User: The target is adenine phosphoribosyltransferase from Perkinsus: MNSLVSHPQLQRIARALPCVPFRGIDKFYDIQGLLSKPEIFQEAICLLEAKSRSLEPTAIVGIDARGFLLAAPIALRLGIPMVMARKAGKMPGCSHRSTYAKEYETGDSMEIQDGALNENDRVIIMDDLLATGGTMRAAASLVKEAGAKTVGYLCIVELDALKGRESLANLGGEVSCIVDQAVLDSLED

The starting antibody Fv, numbered sequentially along each chain, is: VH: QVQLVQSGAEVKKPGSSVKVSCKASGGSFRNHLVHWVRQAPGQGLEWMGGILPIEGSIDYNQRFKGRVTITADESTSTAYMELSSLRSEDTAVYYCARDLLPGSSVYSPAYWGQGTLVTVSS VL: DIVMTQTPLSLSVTPGQPASISCRSSQSLLNDDMLENLHWYLQKPGQSPQLLIYFGSFRASGVPDRFSGSGSGTDFTLKISRVEAEDVGVYYCMQSLQSPFTFGQGTKLEIK

The two are predicted to dock like this:
Amino acid sequence: MNSLVSHPQLQRIARALPCVPFRGIDKFYDIQGLLSKPEIFQEAICLLEAKSRSLEPTAIVGIDARGFLLAAPIALRLGIPMVMARKAGKMPGCSHRSTYAKEYETGDSMEIQDGALNENDRVIIMDDLLATGGTMRAAASLVKEAGAKTVGYLCIVELDALKGRESLANLGGEVSCIVDQAVLDSLED
Amino acid sequence: QVQLVQSGAEVKKPGSSVKVSCKASGGSFRNHLVHWVRQAPGQGLEWMGGILPIEGSIDYNQRFKGRVTITADESTSTAYMELSSLRSEDTAVYYCARDLLPGSSVYSPAYWGQGTLVTVSS
Amino acid sequence: DIVMTQTPLSLSVTPGQPASISCRSSQSLLNDDMLENLHWYLQKPGQSPQLLIYFGSFRASGVPDRFSGSGSGTDFTLKISRVEAEDVGVYYCMQSLQSPFTFGQGTKLEIK
Repeated sequence: MNSLVSHPQLQRIARALPCVPFRGIDKFYDIQGLLSKPEIFQEAICLLEAKSRSLEPTAIVGIDARGFLLAAPIALRLGIPMVMARKAGKMPGCSHRSTYAKEYETGDSMEIQDGALNENDRVIIMDDLLATGGTMRAAASLVKEAGAKTVGYLCIVELDALKGRESLANLGGEVSCIVDQAVLDSLED
Repeated sequence: QVQLVQSGAEVKKPGSSVKVSCKASGGSFRNHLVHWVRQAPGQGLEWMGGILPIEGSIDYNQRFKGRVTITADESTSTAYMELSSLRSEDTAVYYCARDLLPGSSVYSPAYWGQGTLVTVSS
Repeated sequence: DIVMTQTPLSLSVTPGQPASISCRSSQSLLNDDMLENLHWYLQKPGQSPQLLIYFGSFRASGVPDRFSGSGSGTDFTLKISRVEAEDVGVYYCMQSLQSPFTFGQGTKLEIK
């Protein structure tokens, strides 16, 4: 663990995610810091791309909204489709959606467009942060309902204490995040 | 491992002030809330407040109504709690604790200092 | 302030027997992330508090699996499946949903 904790690349990526004094777990680490630093963003994308290739995916499902910002460039580099897992009812004035929606344990509904996935698909689910795992579990349920197989869950930051990895353990697929709490804890001021 | 080492026991007279230090090592200091909790002899635990050093964000238990001042020094990884206008009821062990999670949103004090006994007597 | 009420306040248990401690809050501790902002601490004689259970049911590192937490909303329970001599001390629940964070009165566990 100590060699990975002190790895310079992981340190650079972790430092690009400023901790902001916001309420809510999903706002601890501001992905804007990473997006504003193209060379560091490219490093993160390259790591996620390499891990993605090793899982031989046929599609990447990005979770609304920050997961889209990772899934799109990686799907493009792999030459495979990106599929959006959107929070239902977010678009004001939308009169028609062709969606497969379900209410999940978080109280949020999530949807994927009908026909975006099928039984031949090998899916990576992607988001910026893995905390409790609730949104990734919701996305995995939709992938399963479409008949597809989840082969991986990829993120930039994992908050290990919230047991998200464990909550995904019986759904199939490999969990991989660039930075965990040990790396975050190793950052010097 | 995360360690919090507090300053030593103090004996104080009523009306004076005490400042307790809490030095962190073995982990991130600036990105985690540092809590202050006190325990009067034979009594339960009472949260006094906390500070997130990177932003200087401070939250106080209003029960102490301006008597408590919490600060942090990032350069020394040290948090401080000062309690003024001391009364005999302020005799207690004062603990600092670093939160389990980084940031300011969801809290569980996880790594505790050894405690500092402050005795207030005439 | 959210009031935390523990029962019982004192518990005398024969070694090897189970123990159960209840904690009730004056309002729901569930937040928007679906986390129960309820934590359990053990303070052994002469020691600082130690985290046992966080967010209602997650066991802290190094805590034996005979300790478990359950409950939701306003009613929470800490269970010890088989009490051992080293479990002696005072157990506290704590809420972290809103400031000021508050503790229950404590439950003193003794061996019979």

Advisor: All structures and binding outcomes here are computed predictions rather than measurements.

User: What does heavy-chain G103D/S104T do in the first round?

Advisor: In CDR-H3, G103 grazes target C19 and F28, while S104 brushes target V20, P21, F22 and F28. The pair is predicted to be very harmful. No reliable binding pose emerges, perhaps because position 103 lacks room for a side chain.

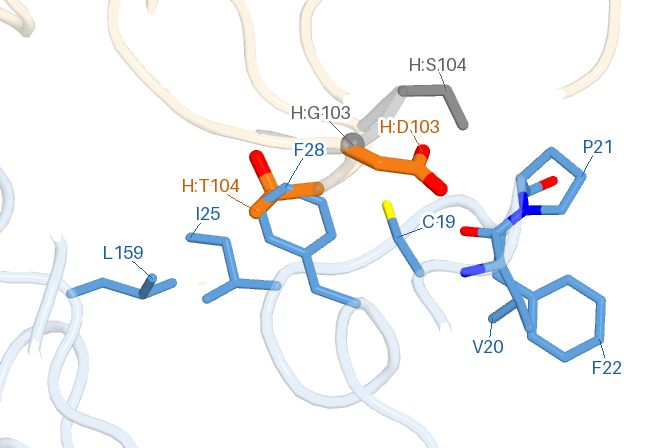
Heavy-chain G103D/S104T overlaid near target C19 and F28, with old side chains gray, new ones orange and target residues blue. Each close-up shows one of several predicted models, with close polar atoms joined by dashes; a bond that most other predictions lack is treated as absent in the text.

User: And heavy-chain L33V/S104T?

Advisor: L33 in CDR-H1 has no lasting contact, and S104 has only those glancing ones. This combination is predicted to be helpful and becomes the running best. V33 rests against target F22, and T104 against target F28 and L159. Heavy-chain W47 and S57 also engage F22, and heavy-chain I54 reaches target C19, although heavy-chain V106 leaves target I25. The shorter valine may let F22 settle in while threonine's methyl adds packing, but neither mutation is tested alone.

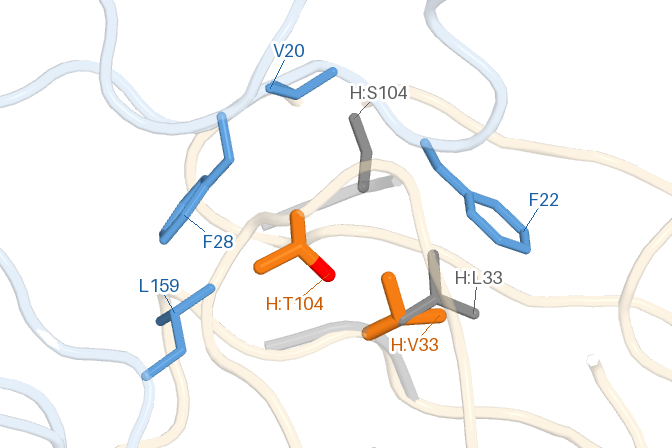
Heavy-chain L33V/S104T with target F22, F28 and L159.

User: What about heavy-chain G103Y with light-chain F55R?

Advisor: G103 now shares a backbone hydrogen bond with target V20, and F55 in CDR-L2 lies against target L162. The mutations are predicted to be strongly harmful. The antibody docks differently, with Y103 against target Y100, S141, L142 and E145, and R55 in a salt bridge with target D108. Added bulk and lost hydrophobic packing plausibly disfavor the original site.

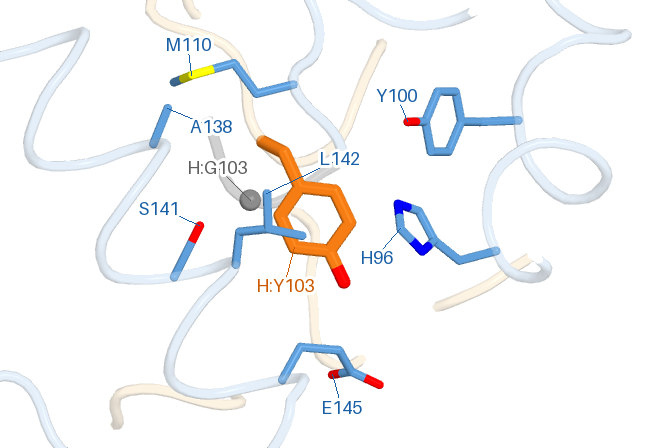
Heavy-chain G103Y with target Y100, M110, L142 and E145.

User: How does heavy-chain D59W with light-chain Q98E fare?

Advisor: D59 in CDR-H2 touches target F22 and forms a salt bridge with target R23, which Q98 in CDR-L3 skims. This round is predicted to be very harmful, leaving no dependable pose. Tryptophan cannot pair with arginine's charge, and the new glutamate apparently fails to compensate.

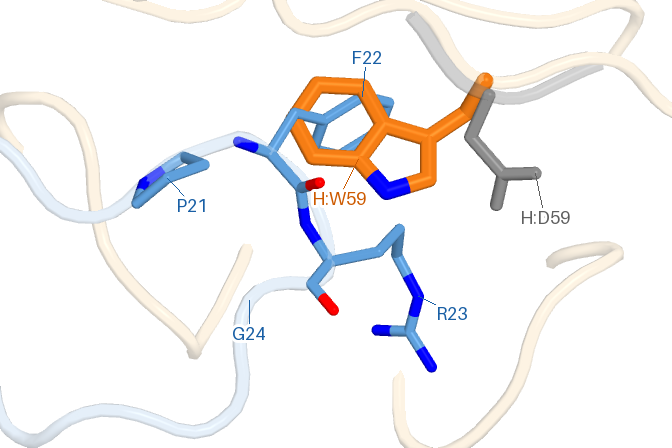
Heavy-chain D59W overlaid near target F22 and R23.

User: And heavy-chain G50L/I51W?

Advisor: Both CDR-H2 residues sit at the edge of target F22. Enlarging them is predicted to be severely harmful. The antibody has no convincing placement, possibly because the bulk crowds the space that ring occupies.

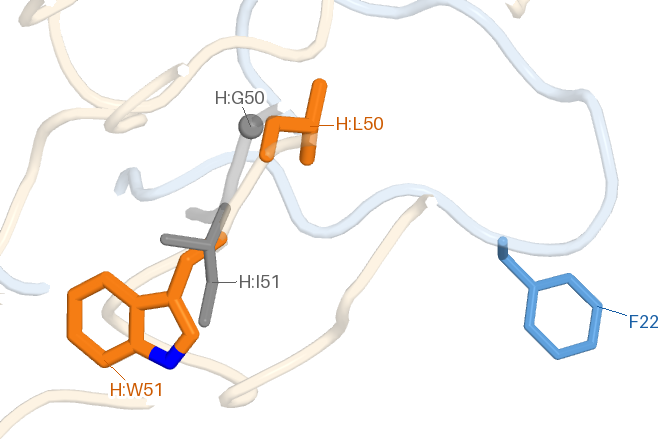
Heavy-chain G50L/I51W beside target F22.

User: What happens with heavy-chain V33L and light-chain Y54T?

Advisor: V33 contacts target F22, while framework Y54 leans on target A161 and hydrogen-bonds to its backbone. Together the mutations are predicted to be very harmful, with no trustworthy pose. The starting design docks with L33, so suspicion falls more on threonine, probably too short to replace tyrosine.

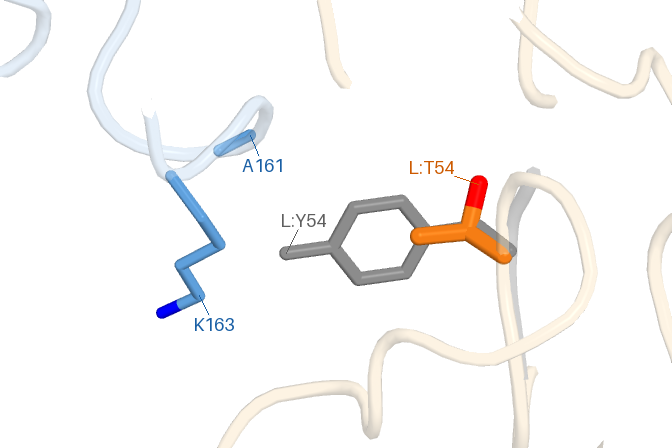
Light-chain Y54T overlaid near target A161 and K163.

User: What about heavy-chain R98E/L101P?

Advisor: In CDR-H3, R98 forms a salt bridge with target D185, and L101 meets target L162. The change is predicted to be highly harmful and yields no clear pose. Glutamate could repel D185, and proline could distort the loop.

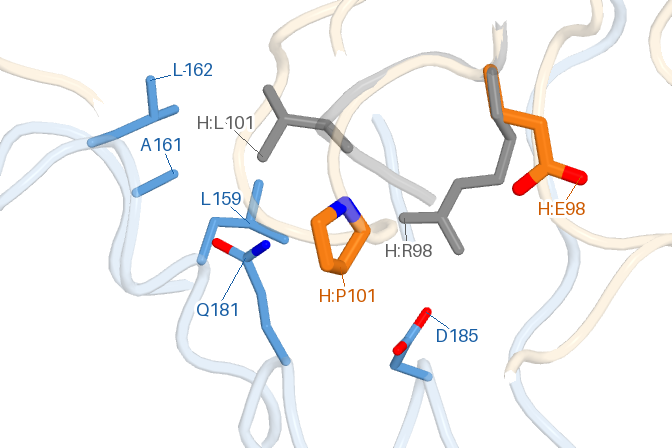
Heavy-chain R98E/L101P overlaid near target L162 and D185.

User: And heavy-chain R98N/P102I?

Advisor: R98 pairs with target D185, while P102 touches target L184 and hydrogen-bonds through its backbone to target Y29. This too is predicted to be very harmful, with the pose uncertain. Losing the charge, proline's rigidity or both may be responsible.

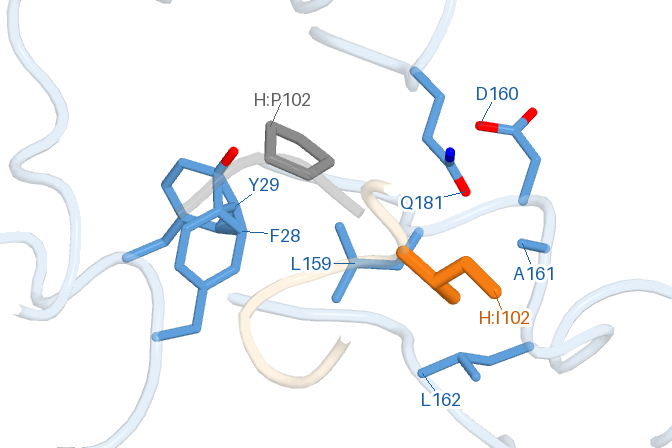
Heavy-chain P102I overlaid near target Y29 and L159.

User: What does heavy-chain E55S/V106L do?

Advisor: E55 in CDR-H2 rests on target P21, and V106 in CDR-H3 has no stable contact. The pair is predicted to be helpful and joins L33V/S104T in the running best. S55 makes no persistent contact, and L106 just reaches target L162. Light-chain M34 regains target T106, while heavy-chain R30 loses its salt bridge to target D189. These contacts do not readily explain the gain.

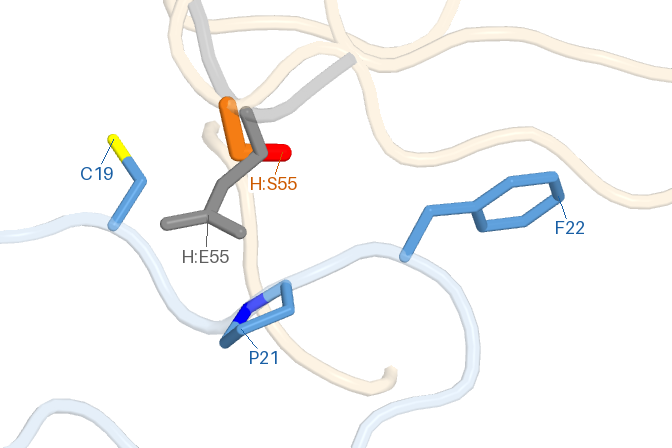
Heavy-chain E55S with target C19, P21 and F22.

User: How about heavy-chain V33I with light-chain F58A?

Advisor: V33 sits against target F22, and F58 in CDR-L2 covers target L162 and K163. The round is predicted to be severely harmful, with no reliable pose. Alanine gives up a broad aromatic surface, and isoleucine may crowd F22.

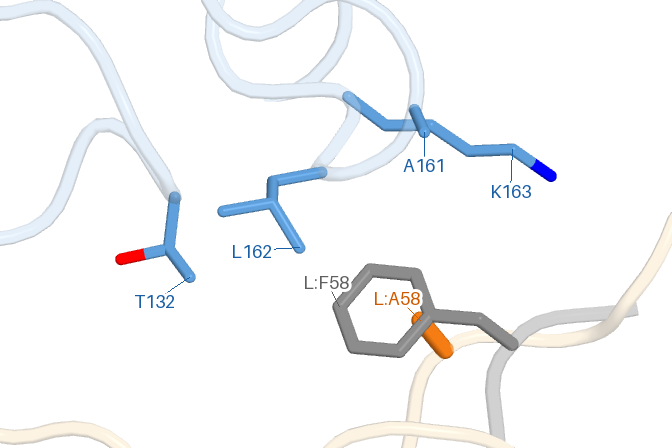
Light-chain F58A with target L162 and K163.

User: And heavy-chain I51L/I54L?

Advisor: In CDR-H2, I51 brushes target F22 and I54 presses on target C19. These conservative mutations are predicted to be harmful. L54 keeps C19, but L51 loses touch, and the salt bridge from heavy-chain D59 to target R23 disappears. Altered branching may nudge the loop, outweighing a new contact between light-chain L35 and target L162.

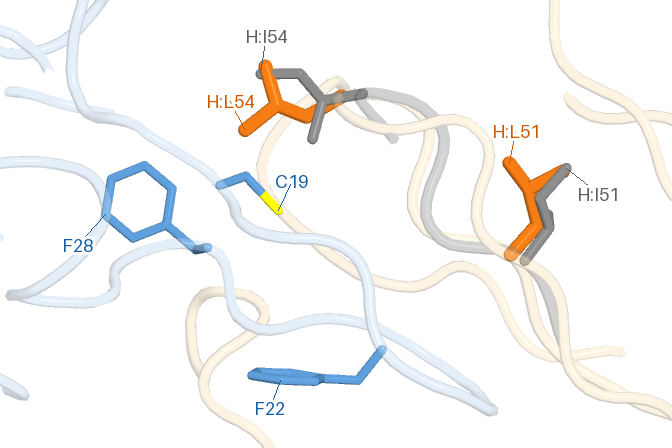
Heavy-chain I51L/I54L with target C19, F22 and F28.

User: What about heavy-chain S57N with light-chain F101H?

Advisor: S57 in CDR-H2 lies against target P21 and F22, while F101 in CDR-L3 grazes target F22 and R23. Replacing both is predicted to be harmful. The pose shifts, N57 only skims P21, and H101 has no lasting contact. Heavy-chain V33 and W47 lose F22, and heavy-chain I54 loses target C19, suggesting that the new polar groups fit this hydrophobic cluster poorly.

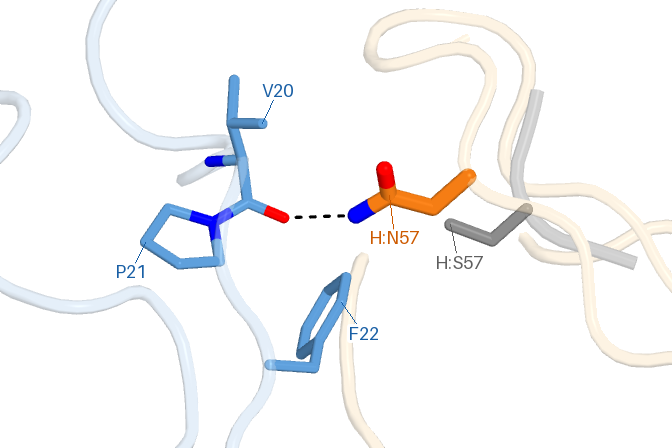
Heavy-chain S57N with target V20, P21 and F22.

User: How does heavy-chain L52V with light-chain Y54D fare?

Advisor: L52 in CDR-H2 lightly touches target C19, V20 and F22, and Y54 holds target A161. The combination is predicted to be very harmful, without a credible pose. Aspartate, like threonine, probably lacks the reach of tyrosine, though shortening L52 may contribute.

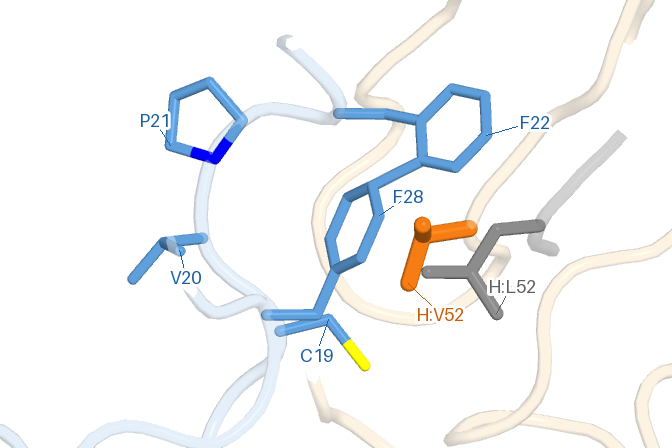
Heavy-chain L52V with target C19, V20 and F22.

User: And heavy-chain S57T/S105P?

Advisor: S57 contacts target P21 and F22, and S105 in CDR-H3 hydrogen-bonds to the backbone of target D26. This pair is predicted to be harmful. T57 keeps its contacts and adds a hydrogen bond to the F22 backbone, while P105 trades its bond for packing against target V20, D26 and K27. Farther away, heavy-chain S28 and H32 lose hydrogen bonds to target D185 and Q181, which may cost more than the packing returns.

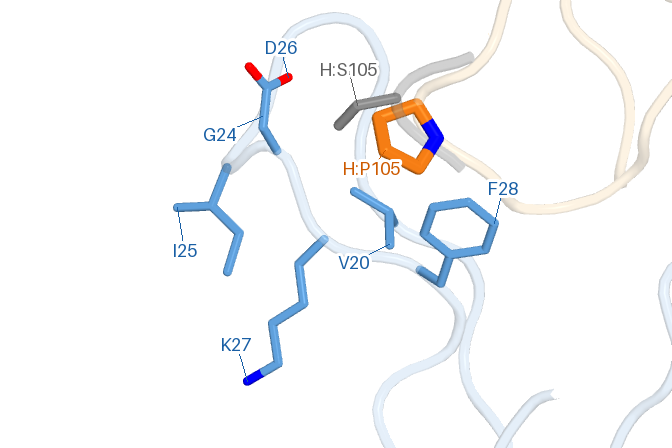
Heavy-chain S105P with target V20, D26 and K27.

User: What does light-chain Y54R/F58W do?

Advisor: Y54 and F58 together cover target A161, L162 and K163. The mutations are predicted to be strongly harmful, and no dependable pose results. Arginine may be repelled by K163, and tryptophan may be too large.

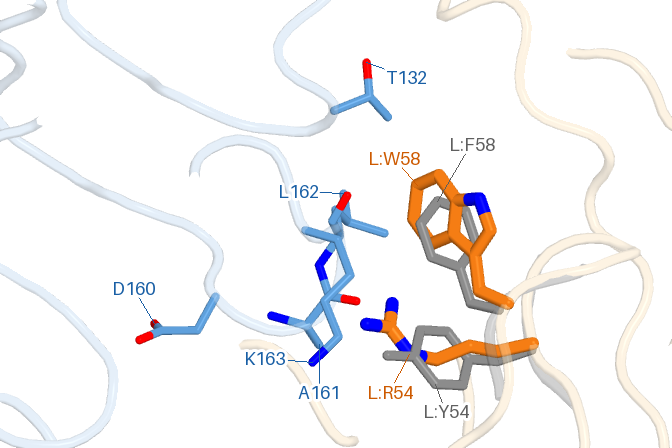
Light-chain Y54R/F58W overlaid near target A161, L162 and K163.

User: Which design ranks highest overall?

Advisor: The variant carrying heavy-chain L33V/E55S/S104T/V106L is predicted to be far better than the start, although its modelled interface is only moderately certain: VH: QVQLVQSGAEVKKPGSSVKVSCKASGGSFRNHVVHWVRQAPGQGLEWMGGILPISGSIDYNQRFKGRVTITADESTSTAYMELSSLRSEDTAVYYCARDLLPGTSLYSPAYWGQGTLVTVSS VL: DIVMTQTPLSLSVTPGQPASISCRSSQSLLNDDMLENLHWYLQKPGQSPQLLIYFGSFRASGVPDRFSGSGSGTDFTLKISRVEAEDVGVYYCMQSLQSPFTFGQGTKLEIK

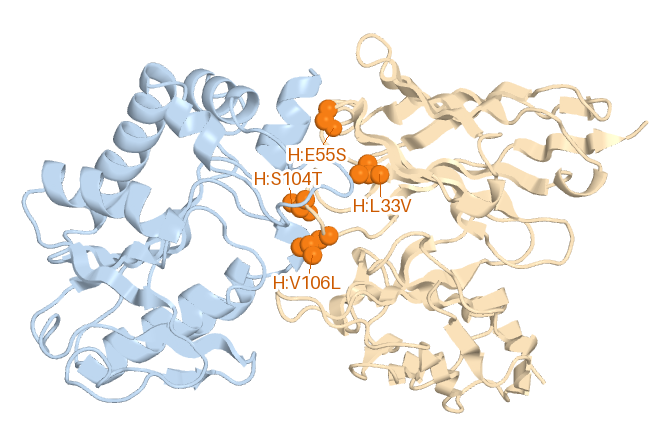
The whole complex, with the target pale blue, the antibody pale orange and heavy-chain L33V/E55S/S104T/V106L as orange spheres.

User: What does this target want from a binder?

Advisor: The predictions favor close hydrophobic packing on two target patches. Around target F22, they favor compact heavy-chain V33 and S57 beside aromatic W47 and Y107, with heavy-chain I54 on target C19 and acidic heavy-chain D59 paired with target R23. Along target L159 to K163, they favor heavy-chain L100, L101, P102 and T104, plus the light-chain aromatics Y54, F55 and F58. Hydrogen bonds to target D26, Q181 and D185 appear to secure the edges.

Because the mutations come in pairs, individual preferences remain inferences. The predictions argue against enlarging heavy-chain G50 or G103, removing the charge of heavy-chain D59 or R98, and replacing those light-chain aromatics.